# A nanobody against a rhodanese domain-containing protein

The target is a rhodanese domain-containing protein from Odontellaceae: MDLSSKEEVRKAASDPRVVFIDVRSHEEVSLKSLKRPYIHAPCVVTECNRLEEEGEKLVPEKDVPIVLFCRSGRRASKAKEVLQGMGYTNIFNAGGITDLDHLFED

The starting nanobody, numbered sequentially along its chain, is: EVQLVESGGGLVQAGGSLRLSCVASGITISNGQLAWYRQPPGNERDWVATIAGDRTAYADSVKGRFTVSRDNAKNTLYLQMNSLEPEDTATYYCWDYQSPIWGQGTLVTVSS

All structures and binding changes here come from computational assessment of predicted interfaces, and none is measured.

## CDR1 and CDR2

The first variant carries p.Gly32Ala in the binder's CDR1, where glycine makes no lasting contact with the target. Predicted binding improves. Ala32 only grazes target Pro37, but binder Gln98 gains a hydrogen bond to the backbone of target Tyr38. Alanine allows fewer backbone conformations than glycine, so it may help by steadying the loop. This variant becomes the parent, the best design so far and the basis for further changes.

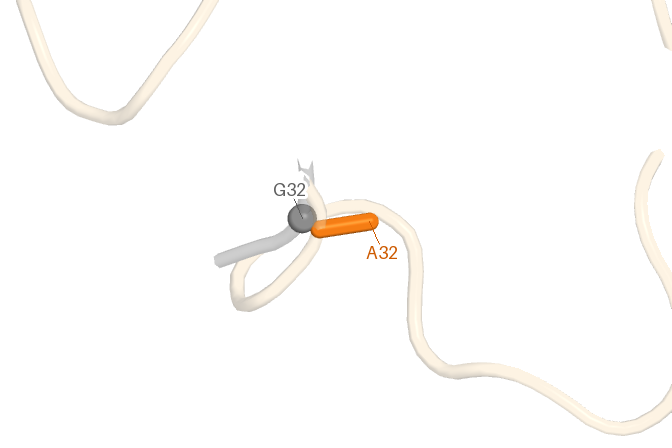
The close-up of p.Gly32Ala shows the old side chain in gray and the new in orange, with no target residue, blue in other views, near enough to draw. Here and below, any dashes link polar atoms that lie close in one sampled model; the discussion ignores those that don't recur across predictions.

In CDR2, p.Thr50Gln replaces a threonine that rests against target Pro16 and Arg17. The computed effect on binding is strongly detrimental. The variant has no reliable pose, though one plausible reading is that glutamine is too long for the space.

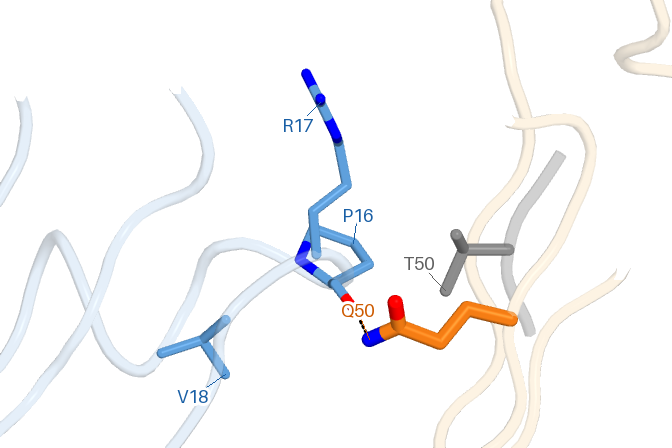
The p.Thr50Gln change appears with target Pro16, Arg17 and Val18.

The change p.Asp54Gly removes a CDR2 carboxylate that has no consistent partner on the target. The variant is expected to bind on par with the parent. Glycine makes no contact either, suggesting that this side chain matters little, and the parent keeps Asp54.

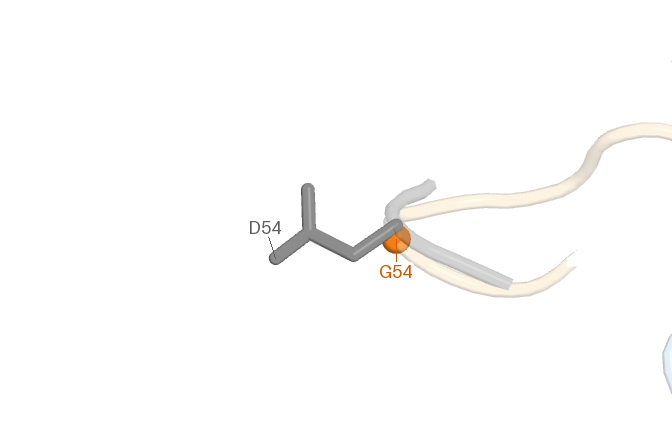
No target residue is near enough to draw beside p.Asp54Gly.

Binder Ser30, in CDR1, also lacks a regular contact, and p.Ser30Ile makes it larger and hydrophobic. Modelled binding worsens sharply. Isoleucine forms no steady contact of its own, so the contacts leave the loss unexplained.

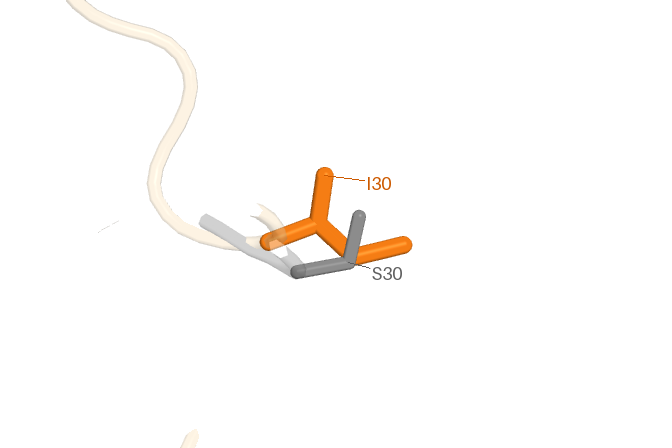
The view of p.Ser30Ile has no target residue within drawing range.

The change p.Gln33Arg alters a CDR1 residue that hydrogen-bonds to the backbone of target Pro16 and Val18 and lies against Pro37. Its predicted effect is very unfavorable, and no dependable pose emerges. Glutamine's amide can both donate and accept hydrogen bonds, whereas the longer arginine side chain only donates and probably cannot meet the backbone in the same way.

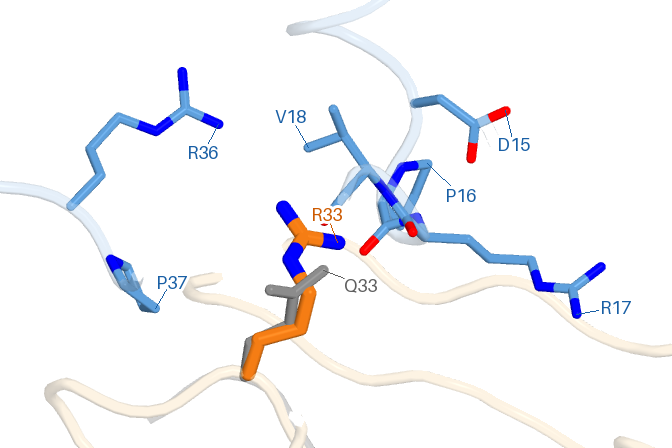
Laid onto the parent's pose, p.Gln33Arg appears with target Asp15 to Val18, Arg36 and Pro37.

With p.Arg55Tyr, CDR2 exchanges an arginine that hydrogen-bonds to the backbone of target Ala13 and Ser14, leans on Ser14 and Pro16, and sits near the like-charged Arg36. The variant is predicted to bind far more loosely than the parent, and its placement is uncertain. A rigid ring may be unable to deliver a hydrogen-bond donor to the backbone as a flexible basic chain does.

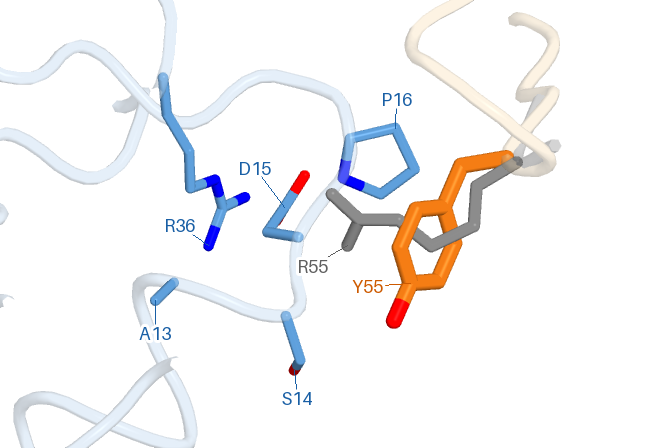
Overlaid on the parent's pose, p.Arg55Tyr is shown with target Ala13 to Pro16 and Arg36.

Next along CDR2, p.Thr56Ile replaces a residue that just brushes target Pro16. Computed binding holds. Isoleucine makes the same marginal contact, so the hydroxyl seems dispensable, but the parent retains threonine.

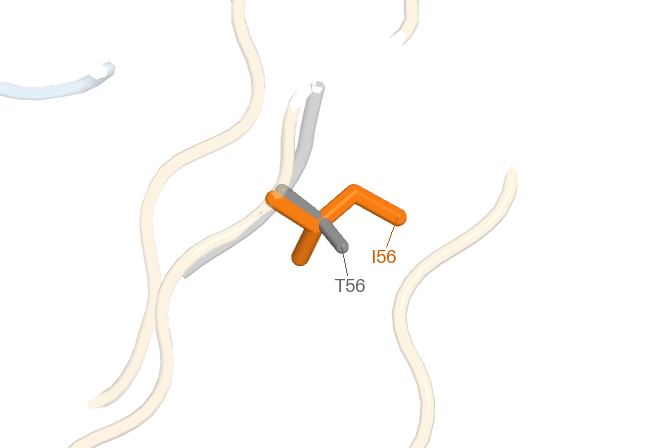
The p.Thr56Ile change is shown without target residues, none being close enough.

## CDR3 and CDR2 around target Arg17

Binder Tyr97, in CDR3, lies against target Arg17 and Val19, and p.Tyr97Phe removes only its hydroxyl. The modelled effect on binding is severely detrimental. With no trustworthy pose, the cause is unclear. The hydroxyl appears to matter, although the parent shows no hydrogen bond from it to the target.

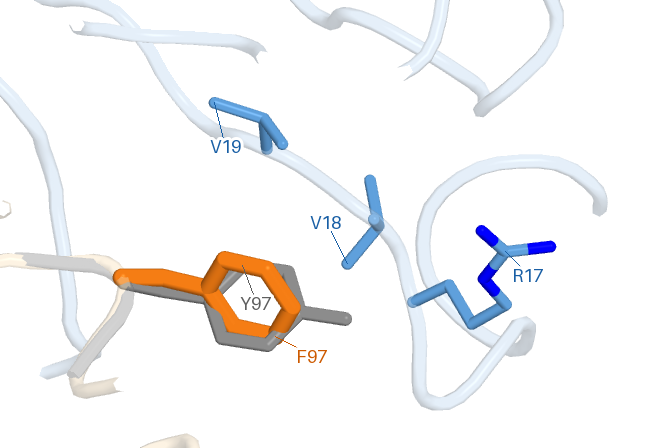
Placed on the parent's pose, p.Tyr97Phe appears with target Arg17, Val18 and Val19.

At the same position, p.Tyr97Lys trades the ring that covers Arg17 and Val19 for a flexible, positive chain. Binding is expected to be much weaker than the parent's, and the complex cannot be placed with confidence. Lysine lacks both ring and hydroxyl, and its charge may also be unwelcome beside target Arg17.

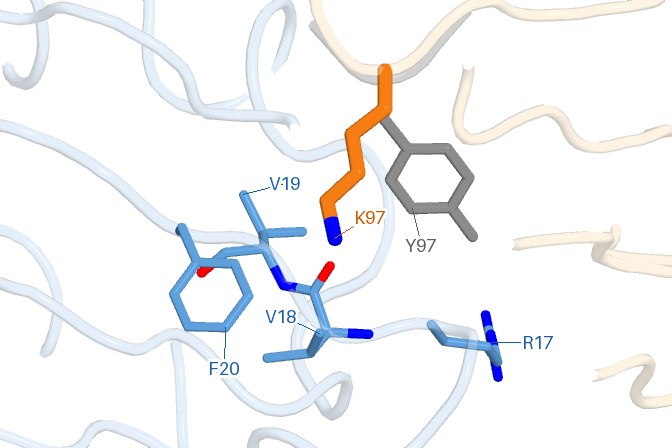
Superimposed on the parent's pose, p.Tyr97Lys appears with target Arg17 to Phe20.

The change p.Thr50Arg puts a long cation where the binder's threonine meets target Pro16 and Arg17. Predicted binding falls steeply, leaving no convincing pose. As with glutamine, crowding is a likely cause, perhaps compounded by repulsion from Arg17.

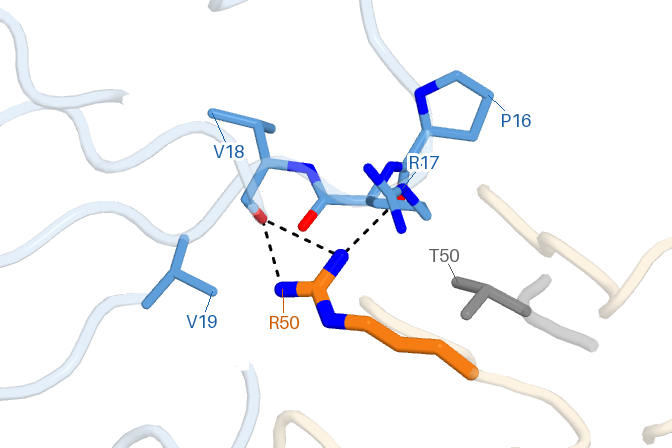
The p.Thr50Arg change is drawn with target Pro16 to Val19.

In CDR3, p.Pro100Leu replaces a proline that sits against target Leu58. The computed effect is highly unfavorable, and the pose is unresolved. Both side chains are hydrophobic, so the loss may reflect leucine's greater reach or the removal of proline's constraint on the loop.

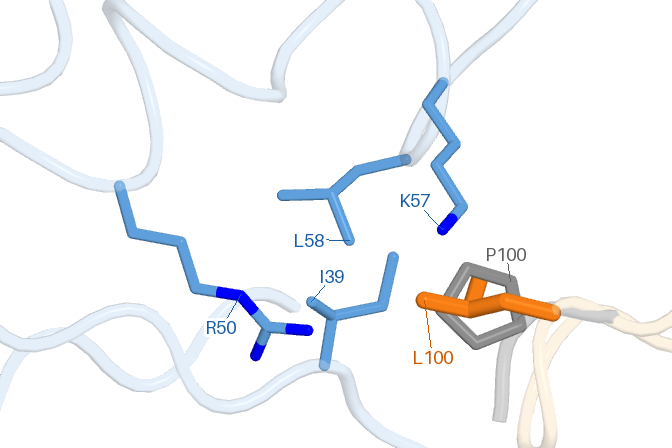
The p.Pro100Leu change appears with target Ile39, Arg50, Lys57 and Leu58.

The change p.Tyr97Leu offers an aliphatic side chain in place of the ring on target Arg17 and Val19. The variant is predicted to bind far less tightly than the parent, again without a secure pose. Taken with phenylalanine and lysine, this suggests that the site needs tyrosine's combination of shape and polar tip.

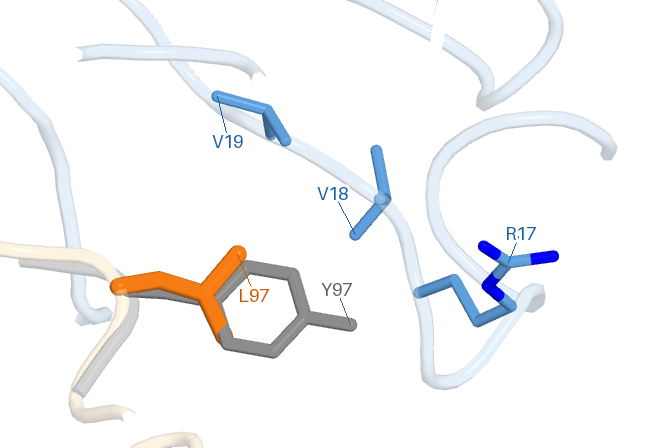
Set on the parent's pose, p.Tyr97Leu is shown with target Arg17, Val18 and Val19.

## The target's Pro16 loop

With p.Gln33Tyr, a ring replaces the binder amide that bonds to the backbone of target Pro16 and Val18 and touches Pro37. Modelled binding worsens greatly, and no reliable arrangement is found. Tyrosine, like arginine, is bulkier than glutamine and probably cannot reproduce its hydrogen-bond geometry.

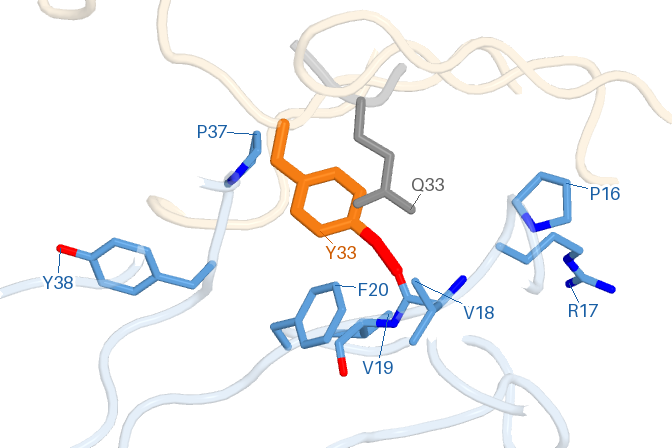
The p.Gln33Tyr change is drawn with target Pro16 to Phe20, Pro37 and Tyr38.

The change p.Thr56Leu revisits the CDR2 threonine that skims target Pro16. Its predicted effect is strongly detrimental, with the pose left in doubt. So slight a contact does not explain this. Threonine and the tolerated isoleucine both branch at the beta carbon and leucine does not, so local backbone preference may be responsible.

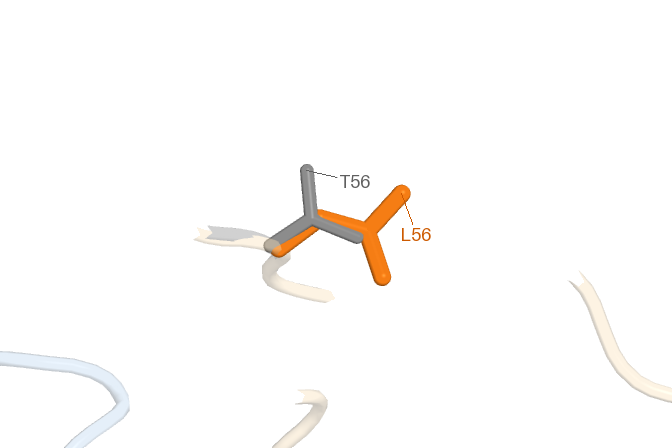
Laid onto the parent's pose, p.Thr56Leu has no target residue close enough to draw.

With p.Thr50Glu, an acid takes over from the binder threonine against target Pro16 and Arg17. The variant is expected to be a much looser binder than the parent and yields no credible pose. Although glutamate could in principle pair with Arg17, long side chains now fare badly here whether neutral, positive or negative, which points to limited room.

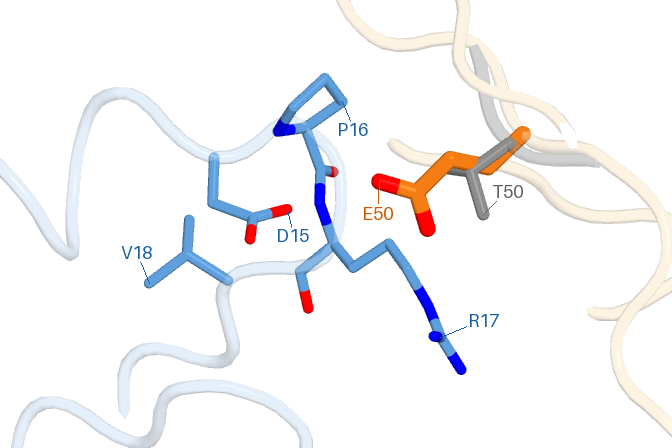
Overlaid on the parent's pose, p.Thr50Glu appears with target Asp15 to Val18.

## CDR1 and CDR2 near target Ser14 and Arg36

The change p.Arg55Lys swaps the basic group on the binder residue that bonds to the backbone of target Ala13 and Ser14, touches Pro16 and approaches Arg36. Predicted binding improves greatly. Lys55 keeps the Ser14 hydrogen bond and the Pro16 contact, gives up the Ala13 bond, and no longer holds its charge close to Arg36. Meanwhile, binder Gln33 gains a hydrogen bond to Arg36. Lysine probably eases repulsion while preserving the flexible donor that tyrosine lacks. This variant becomes the parent.

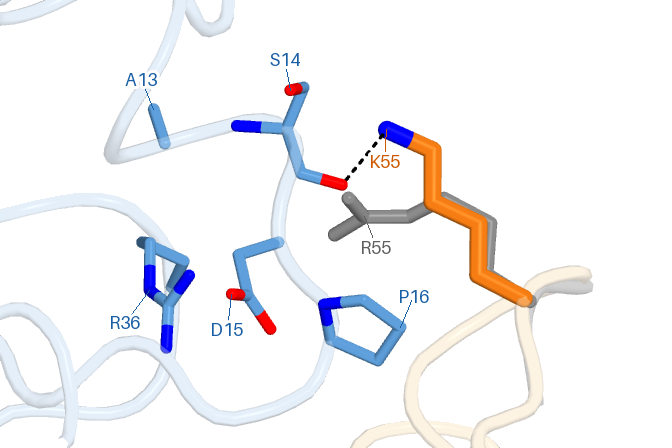
The p.Arg55Lys change is shown with target Ala13 to Pro16 and Arg36.

In CDR1, p.Ile29Val shortens a side chain that has no persistent contact with the target. The computed effect on binding is neutral. Valine also stays clear of the target and presumably fills a similar role within the nanobody. Ile29 remains in the parent.

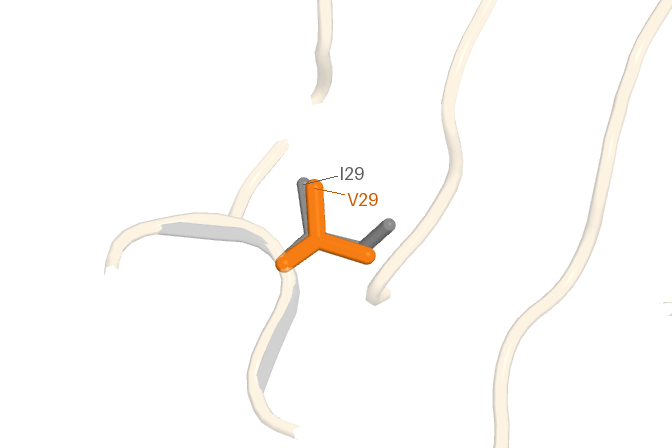
No target residue lies near enough to appear with p.Ile29Val.

The change p.Ala52Tyr enlarges a small CDR2 residue that touches target Pro16. The variant is predicted to bind more tightly than the parent. Tyr52 lies against target Arg36 and Pro37 instead, and an aromatic face is well suited to both a guanidinium group and a proline ring. This seems to outweigh the loss of packing between binder Ala57 and target Pro16, and between binder Gln98 and target Tyr38. The change is carried into the parent.

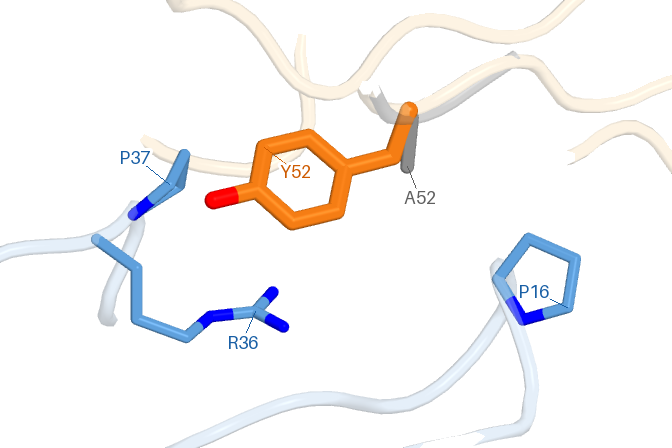
The p.Ala52Tyr change appears with target Pro16, Arg36 and Pro37.

With p.Thr50Val, a methyl replaces the hydroxyl of the binder threonine on target Pro16 and Arg17. Modelled binding worsens, though less than with the longer side chains. Valine keeps both contacts, so they do not account for the drop. The position appears to prefer threonine's polarity as well as its size, and the parent keeps Thr50.

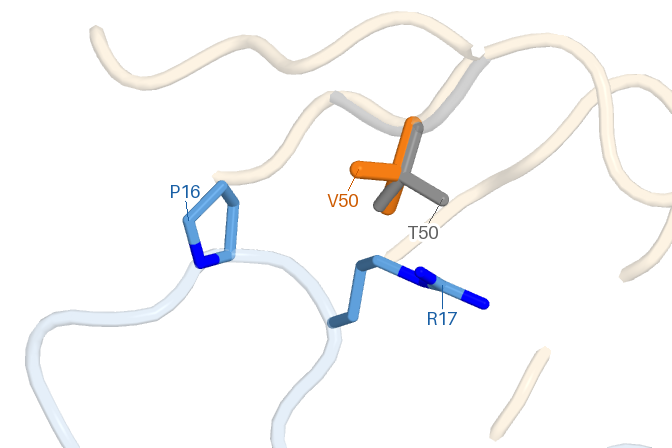
The p.Thr50Val change is drawn with target Pro16 and Arg17.

## What the target asks of a binder

The best design combines p.Gly32Ala, p.Ala52Tyr and p.Arg55Lys. It has a confidently modelled interface and is predicted to bind far better than the starting nanobody.

Its sequence is: EVQLVESGGGLVQAGGSLRLSCVASGITISNAQLAWYRQPPGNERDWVATIYGDKTAYADSVKGRFTVSRDNAKNTLYLQMNSLEPEDTATYYCWDYQSPIWGQGTLVTVSS

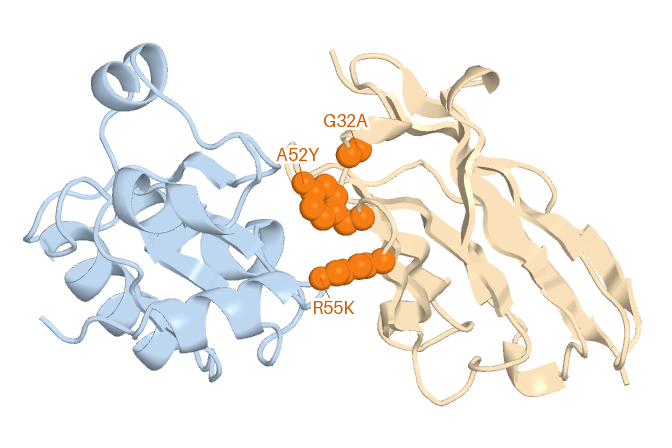
The whole final complex shows the target in pale blue, the binder in pale orange and the side chains that differ from the start as orange spheres.

The predictions favor a close fit around the target's Pro16–Val18 loop. Binder position 33 suits glutamine, which bonds to that loop's backbone and to target Arg36. Position 50 suits a small, polar threonine against Pro16 and Arg17, and position 97 suits tyrosine over Arg17 and Val19. Beside these, the predictions favor lysine at 55 to reach the Ser14 backbone, tyrosine at 52 to cover Arg36 and Pro37, alanine over glycine at 32, and proline at 100 against target Ile39 and Leu58.

Other contacts are modelled but not tested by any change. Binder Trp47 rests on target Arg17, Trp95 and Trp102 on Pro60, and binder Tyr37 and Gln98 hydrogen-bond to target Glu61 and the Tyr38 backbone, respectively.

The predictions disfavor larger side chains at binder positions 33, 50 and 100, every tested replacement of Tyr97, and tyrosine or arginine in place of Lys55. Positions 29, 54 and 56 each accept a change without predicted gain, but the large computed losses with isoleucine at 30 and leucine at 56 show that a residue with little target contact is not necessarily free to vary.